# Replacements in an antibody Fv against a Saprospiraceae sigma factor

An arginine in a loop near the target's N-terminus stands out at this site, with several acidic antibody side chains gathered around it. The target is an RNA polymerase sigma factor from Saprospiraceae, possibly a single domain of it.

Target: MKNKGRYQSLEEIIKACAENDRIGQEQLYRVYFTSMVAMCRNYMTNEEDILSVVNDGFLKVFVNLTKSPVLTNVEGWIRRIIYNTMIDFHRSLKSYKANISLVDTIFDSTVSQSPDEDTDYIFRLIDKLPDVTKTVFTKYAIEGYSHREISEYLNIRENTSKWHLLKLGKSFGNGLEFTI

Starting Fv: VH: QVQLVQSGAEVKKPGSSVKVSCKASGGTLLLDIVGWVRQAPGQGLEWVGSVVVYIGDTNYARKFQGRVTITADKSSNIAYMELTSLRFEDTAVYYCARHELRMPLKRFGRFSLYIDVWGQGTTVTVSS VL: QSALTQPPSASGSPGQSVTISCTGTYNDARYFDSVSWYQQHAGKVPKLMIFEVSKRPSGVPDRFSGSKSGNTASLTVSGLQAEDEADYYCSSGLTYSYYIVFGGGTKLTVL

Predicted starting complex, target first:
């Protein structure tokens, strides 16, 4: 396991990352780095900030890989984590007021015509959820797994996974609706 | 332990195209970045561009944008560089090269990008 | 004009030390945190000698060393030997364009 040299498949890389193996982590970074930078360039112009966001996002990817396996669509999962890291970065800019027009431009292009909601508010609400409901929401809404995949991961019925999101919708009042 | 073996020398006329191949042995390029560096006679090294083999993302030096296409065939373990609208100044040795991209160990560091494996080079001569 | 400037030549006698400089035209020393150095003998392919400023790949003698100060990186060859006669290129890949930039090269002559 340790000191094996380069891994030969993405599957091996993901397994190595789950064991906090630096060789696998560097290989994963190398495979997806340019794609994640390209995504951030759609919303940001300062290259140092882009690099900071991407690197912070990959650190979160590695932490999350040690906690639970990626169920499907590794690239999409990484992209979502990097995207959310970028949102956190722009929230910090909004607080400093130096880049208010940049933040508005990004929200217009990335959130589209959705209600102007603060993603940090939603994450704070998620932290208060019971462990199983929190896991279902995180895997489904943030990481992009299907209810079937989540049900297999948690060893619960698919409808039970859907029920957790219905319960979550009630807990947020009528502010957010999740498709099942 | 990975070795990069390139296709043979080419003689081309101005305005034509050349496609150089680069095959890995002793390992796979599937999860790697493969790039190209050229060296005109008596001149220094000049980076042309690269491809991330697994996802197909490319990056080209500004000088070559619009004339170069870098690709890779995941299944055959071969990378390619095609240069079109050849000019006399494109006469050079073209090296394929495996690029290392290393993430910093700490949040304050920057990535590192350098070349750890070089192919033997392919001489491209543009003459009329 | 290259973003990395090297002297066109350097020389030394066997046993001496020679230092080759690599200076950036950009006023941002952070772009020199990941300088690499390549050796190229006449008619041969380049070989990586130093990466990440000062690290040596396996098989590179410890008489090759690298350092940086501000916007200048340096390659030092100590205990100069005849086989050290070659062209030496610095390079940086730490840019917002993800590309590799080479210095113009330094021809090292062993007298």
């Amino acid at each position: 396991m340790k000191n094996k040299g380069r891994y030969q498949s993405l599957e091996e890389i993901i397994k190595a990352c789950a064991e906090n193996d630096r060789i696998g982590q560097e290989q994963l970074y190398r495979v997806y780095f340019t794609s994640m930078v390209a995504m951030c360039r759609n919303y940001m112009t300062n290259e140092e900030d882009i690099l900071s966001v991407v690197n912070d996002g990959f650190l979160k990817v590695f932490v999350n890989l040690t906690k639970s396996p990626v169920l499907t669509n590794v690239e999409g999962w990484i992209r979502r984590i990097i995207y959310n890291t970028m949102i956190d970065f722009h929230r910090s800019l909004k607080s400093y007021k130096a880049n208010i027009s940049l933040v508005d431009t990004i929200f217009d292009s990335t959130v589209s015509q959705s209600p102007d909601e603060d993603t940090d508010y939603i994450f704070r609400l998620i932290d208060k959820l019971p462990d199983v409901t929190k896991t279902v929401f995180t895997k489904y809404a943030i990481e992009g797994y299907s209810h079937r995949e989540i049900s297999e991961y948690l060893n619960i019925r698919e409808n039970t996974s859907k029920w957790h999101l219905l319960k979550l919708g009630k807990s947020f009042g009528n502010g957010l609706e999740f498709t099942i | 332990q990975v070795q990069l073996v390139q296709s043979g020398a080419e003689v081309k006329k101005p305005g034509s195209s050349v496609k150089v191949s680069c095959k890995a042995s002793g390992g796979t390029l599937l999860l790697d970045i493969v790039g190209w560096v050229r060296q005109a006679p008596g001149q220094g090294l000049e980076w042309v561009g690269s491809v991330v083999v697994y996802i197909g993302d490319t990056n080209y030096a500004r000088k070559f944008q619009g004339r170069v296409t870098i690709t890779a065939d995941k299944s055959s373990n071969i990378a390619y560089m095609e240069l079109t609208s050849l000019r006399f100044e494109d006469t050079a040795v073209y090296y394929c090269a495996r690029h290392e991209l290393r993430m910093p160990l700490k949040r304050f560091g920057r990535f590192s990008l350098y070349i750890d494996v070089w192919g033997q080079g392919t001489t491209v001569t543009v003459s009329s | 004009q290259s973003a990395l400037t090297q002297p066109p030549s350097a020389s030394g006698s066997p046993g001496q030390s020679v230092t080759i400089s690599c200076t950036g035209t950009y006023n941002d020393a952070r772009y020199f945190d990941s300088v690499s150095w390549y050796q190229q003998h006449a008619g041969k392919v380049p070989k990586l000698m130093i990466f990440e400023v000062s690290k040596r790949p396996s098989g590179v003698p410890d008489r090759f060393s690298g350092s940086k100060s501000g916007n200048t990186a340096s390659l030092t060859v100590s205990g100069l030997q005849a086989e050290d006669e070659a062209d030496y290129y610095c390079s940086s890949g730490l840019t917002y364009s993800y590309y590799i930039v080479f210095g113009g090269g330094t021809k090292l002559t062993v007298l």

All structures and binding outcomes are computed, not measured. Heavy chain (HC) and light chain (LC) residues are numbered sequentially along each chain. The arginine, target R6, forms salt bridges with HC D32, E100 and D116, while the rest of the site is mostly helical. Each mutant is built on and compared with the template, the best design so far.

## 1. HC V52->S and Y54->F

The V52->S, Y54->F mutant is predicted to perform far worse than the template. Both CDR-H2 residues originally touch target V31, and Y54 also reaches L10. Serine offers less nonpolar surface and phenylalanine lacks the hydroxyl, but no reliable pose emerges to show which matters.

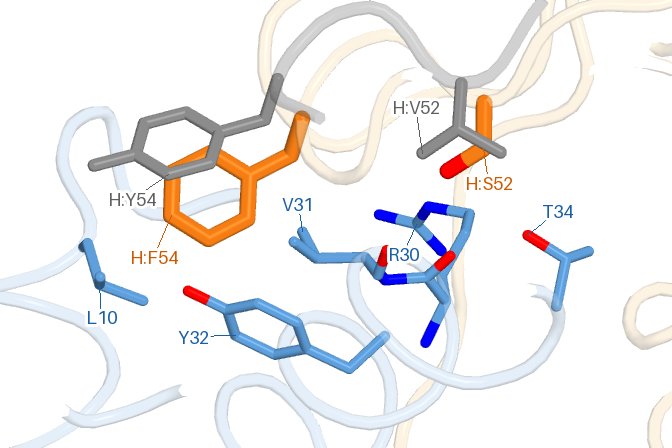
HC Y54->F and V52->S overlaid on the template pose near target L10 and V31, with old side chains gray, new ones orange and target residues blue. In every panel, a dashed line is a polar contact in that particular model; the text follows the consensus of the predictions, so the two can differ.

## 2. HC T28->R and L31->I

Predicted binding by the T28->R, L31->I mutant trails the template by a wide margin. In CDR-H1, T28 rests against target Q8, and L31 against Q8, S9, I13 and V31. The mutant cannot be placed confidently. Isoleucine's different branching may spoil the fit, or arginine may be unwelcome near target R6.

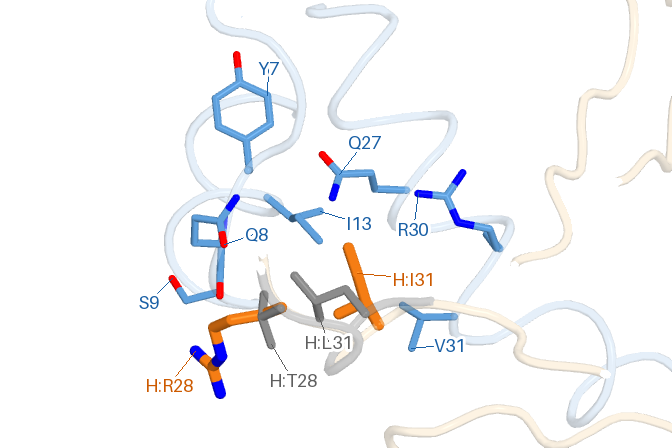
HC L31->I and T28->R overlaid on the template pose near target Q8, S9, I13 and V31.

## 3. HC Y54->S, HC F111->Y and LC R30->L

The mutant with HC Y54->S, HC F111->Y and LC R30->L is expected to bind less tightly than the template. Its pose is uncertain. It gives up the ring beside target L10 and V31, adds a hydroxyl where CDR-H3 meets target Y29, F33 and L51, and removes the CDR-L1 charge paired with target E48. Any of these could contribute.

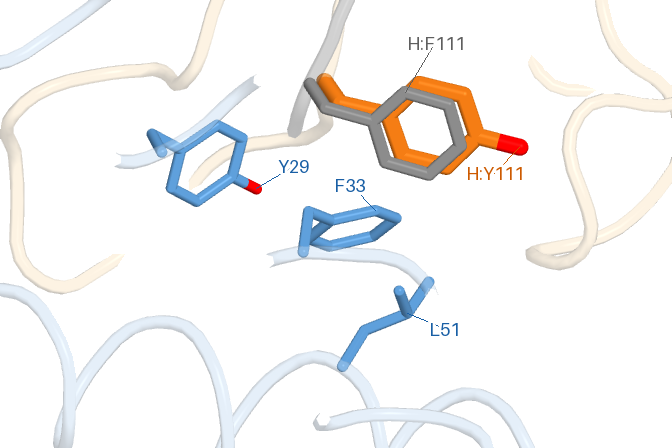
HC F111->Y overlaid on the template pose near target Y29, F33 and L51.

## 4. HC T28->L and L101->P

For T28->L with L101->P, the prediction is much weaker binding. No dependable pose is found. In the template, T28 touches target Q8, and L101 of CDR-H3 lies against target Y29, R30 and F33. Proline shortens that side chain and restricts the backbone, a plausible cost that cannot be separated from T28->L.

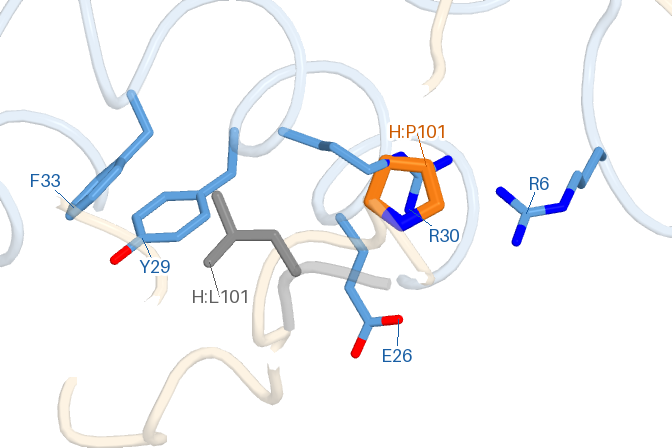
HC L101->P overlaid on the template pose near target Y29, R30 and F33.

## 5. HC Y54->L and M103->S

The Y54->L, M103->S mutant performs far worse than the template in the model. M103 of CDR-H3 fills a largely hydrophobic patch of target Y29, N55, F58, L59 and F62, with a backbone hydrogen bond to R22. Serine is probably too small and polar to substitute, although Y54's ring is also lost and the pose is unresolved.

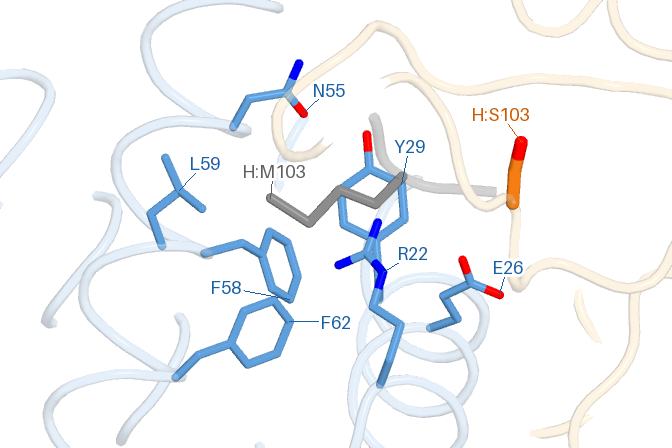
HC M103->S overlaid on the template pose near target Y29, F58, L59 and F62.

## 6. HC M103->F, HC R107->T and LC D28->E

Computed binding with HC M103->F, HC R107->T and LC D28->E falls far behind the template. No trustworthy complex forms. Phenylalanine is hydrophobic, but may be too rigid for methionine's place. Threonine shortens a side chain that touched target L59, and glutamate keeps a negative charge where D28 sat close to target E48.

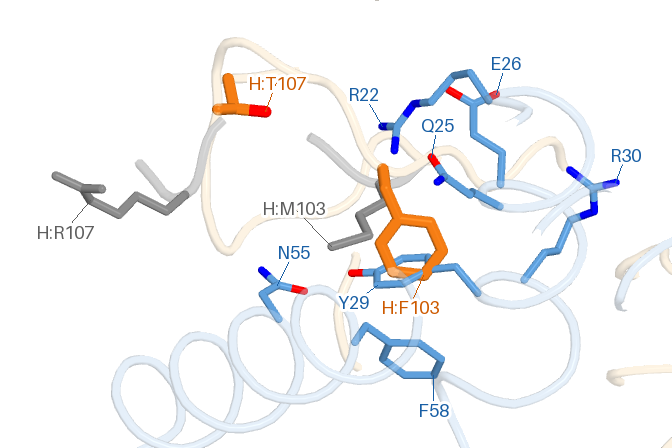
HC M103->F and R107->T overlaid on the template pose near target Y29, N55 and F58.

## 7. HC I55->L, R102->N and M103->F

The I55->L, R102->N, M103->F mutant is expected to bind much less tightly than the template. Its placement is unreliable. Besides repeating the phenylalanine, it reshapes the side chain touching target V31 and Y32 and removes the charge paired with target E26. Suspicion of M103->F grows, though it is never tested alone.

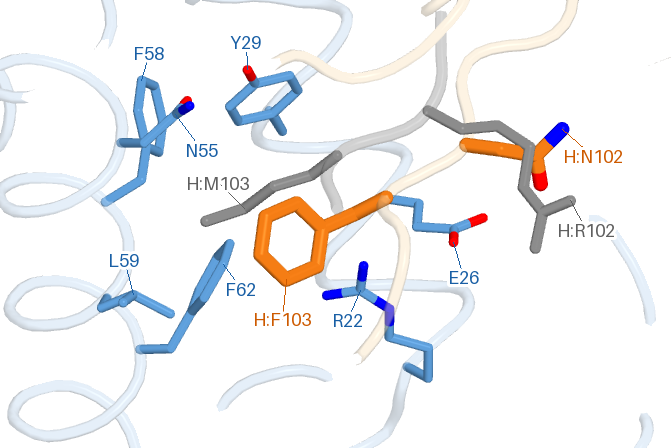
HC M103->F and R102->N overlaid on the template pose near target E26, Y29 and F58.

## 8. HC I33->K, HC R102->H and LC R30->N

With HC I33->K, HC R102->H and LC R30->N, modelled binding is far weaker. The pose remains undetermined. Lysine brings positive charge where I33 touched target R30, while mostly neutral histidine and neutral asparagine replace the partners of target E26 and E48. Poorer charge matching is a likely explanation.

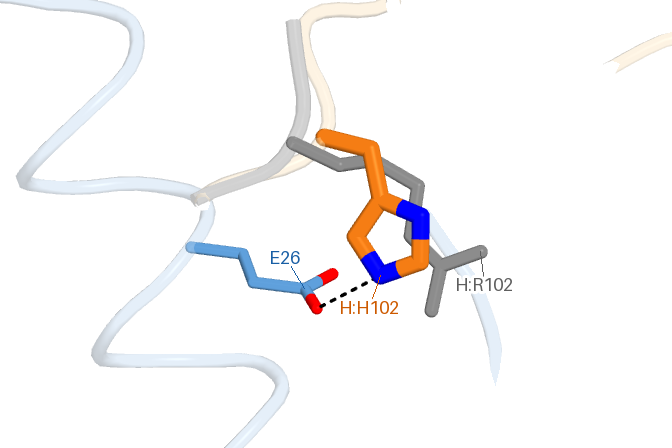
HC R102->H beside target E26.

## 9. HC R107->G, HC G109->K and LC Y98->I

The mutant with HC R107->G, HC G109->K and LC Y98->I is predicted to perform better than the template. Position 107 gives up its contact with target L59. G109 only grazed target N55, and K109 only grazes E48, L51 and S52. In CDR-L3, I98 keeps target F33 and exchanges V37 for T34.

Elsewhere, HC V52 and D57 settle against target T34, and HC F108 gains a backbone hydrogen bond to target N55. HC F111 leaves target F33, and LC Y96 loses a backbone hydrogen bond to target R41. Glycine may let CDR-H3 relax, but the contacts single out no replacement. All three enter the template.

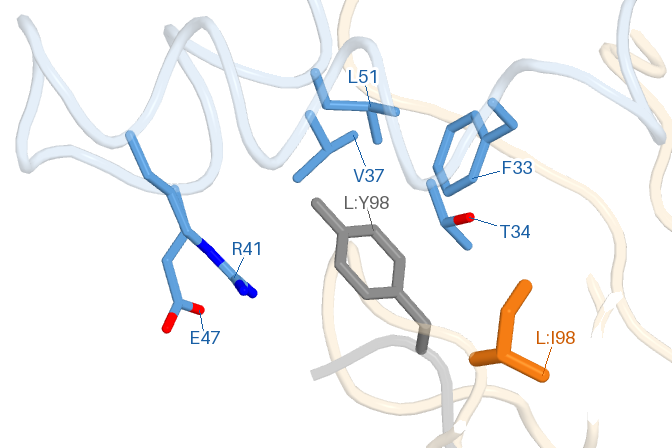
LC Y98->I near target F33, T34 and V37.

## 10. HC F111->P and LC Y96->L

Predicted binding by the HC F111->P, LC Y96->L mutant surpasses that of the template. F111 touched target L51, whereas P111 lies against Y29 and F33. In CDR-L3, L96 keeps target V37 and E47 and picks up L51, giving up I50 and a hydrogen bond to R41.

Backbone hydrogen bonds to target N55 pass from HC F108 and R110 to K109. HC R110 regains a salt bridge with target E48, HC T28 adds a backbone hydrogen bond to target Q8, and HC V52 leaves target T34. The smaller nonpolar pair may fit these helices more closely, with proline steadying the loop. Both are carried forward.

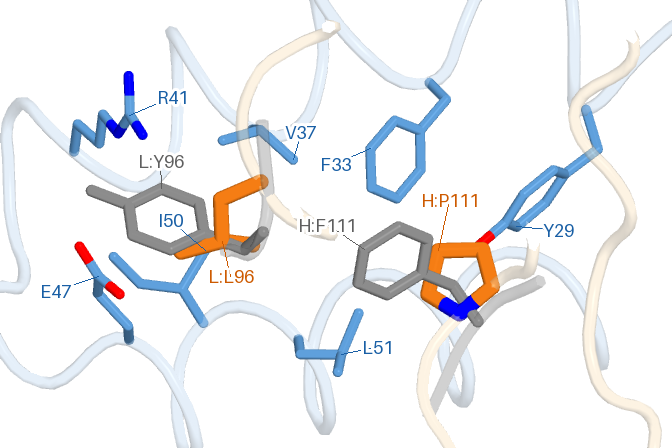
LC Y96->L and HC F111->P near target Y29, F33, V37 and L51.

## 11. HC I33->Y and M103->E

The I33->Y, M103->E mutant is expected to bind far less tightly than the template. No credible pose results. Glutamate would put a charge against target F58, L59 and F62, which is usually costly, and tyrosine may crowd target R30.

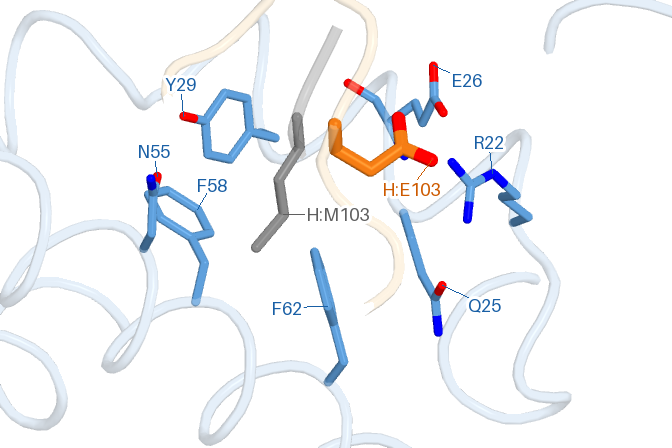
HC M103->E overlaid on the template pose near target Y29, F58 and F62.

## 12. HC I33->P and D116->Q

For I33->P with D116->Q, computed binding is much weaker. P33 still touches target R30, but Q116 in CDR-H3 loses the salt bridge to target R6 and finds no stable partner. HC V52 and D57 lose packing with target V31 and T34. HC R110 switches from target E48 to E47, and HC L101 gains a backbone hydrogen bond to target R30. The lost charge may matter, as may proline's constraint on CDR-H1.

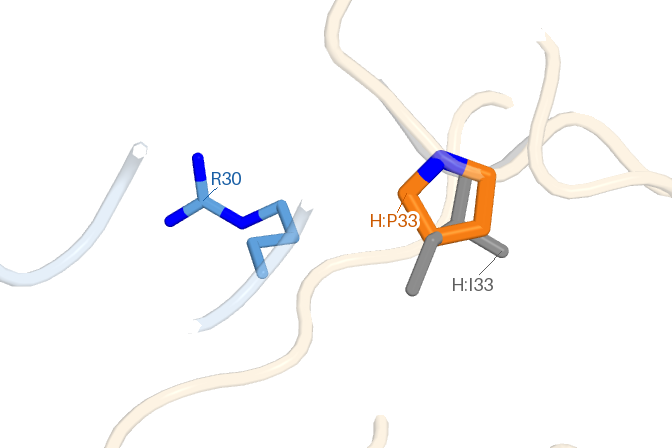
HC I33->P beside target R30.

## 13. HC V52->I and R110->P

The V52->I, R110->P mutant is predicted to perform far worse than the template. V52 touched target V31, while R110 paired with target E48 and lay against L51. Neither new residue holds a lasting contact. The pose shifts, breaking the hydrogen bonds from HC T28 and D57 to target Q8 and T34. Added bulk, lost charge or a distorted CDR-H3 could be responsible.

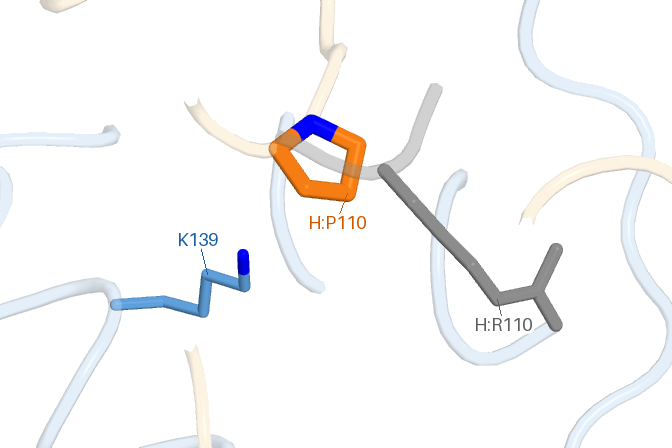
HC R110->P, with the template laid onto the new pose and target K139 shown.

## 14. HC L31->N and M103->W

Modelled binding by the L31->N, M103->W mutant lags far behind the template. The Fv adopts a different pose, with N31 making a backbone hydrogen bond to target N174 and W103 contacting target I122, I126, F137 and F172. Polar asparagine may suit target I13 and V31 poorly, and tryptophan may be too large for methionine's patch.

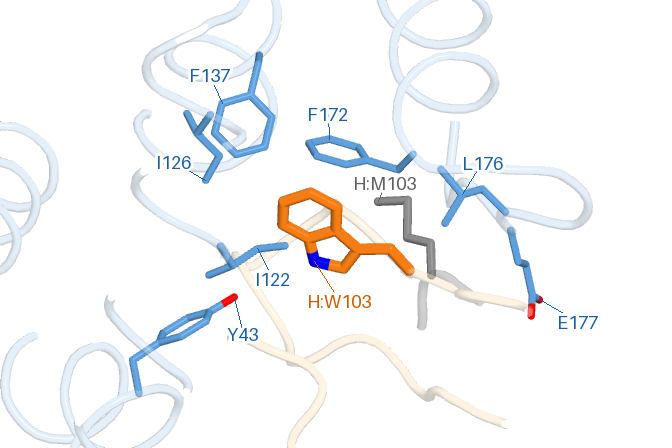
HC M103->W, with the template laid onto the new pose near target I122, I126, F137 and F172.

## Final design and target preferences

The best design is mutant 10, carrying HC R107->G, G109->K and F111->P with LC Y96->L and Y98->I. It is predicted to bind far better than the starting Fv, with a confidently modelled interface.

Final Fv: VH: QVQLVQSGAEVKKPGSSVKVSCKASGGTLLLDIVGWVRQAPGQGLEWVGSVVVYIGDTNYARKFQGRVTITADKSSNIAYMELTSLRFEDTAVYYCARHELRMPLKGFKRPSLYIDVWGQGTTVTVSS VL: QSALTQPPSASGSPGQSVTISCTGTYNDARYFDSVSWYQQHAGKVPKLMIFEVSKRPSGVPDRFSGSKSGNTASLTVSGLQAEDEADYYCSSGLTLSIYIVFGGGTKLTVL

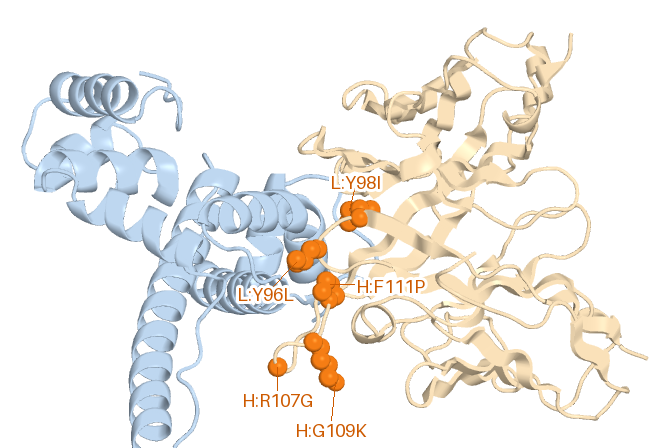
The final complex, with the target pale blue, the Fv pale orange and changed side chains as orange spheres.

Because replacements always come in groups, preferences at single positions are inferences. The predictions favor a flexible hydrophobic methionine at HC 103 against target Y29, F58, L59 and F62, with leucine at HC 101 beside it. They also favor keeping HC L31, V52 and Y54 around target V31, and HC I33 against target R30. Compact nonpolar residues at HC 111, LC 96 and LC 98 suit the surface around target F33 and V37.

The favored charges are acidic at HC 32, 100 and 116, facing target R6 and, for the first two, R30. Arginines at HC 102, HC 110 and LC 30 meet target E26 and E48. The predictions argue against removing these pairings, placing polar or aromatic residues at HC 103, and reshaping the contacts of CDR-H1 and CDR-H2.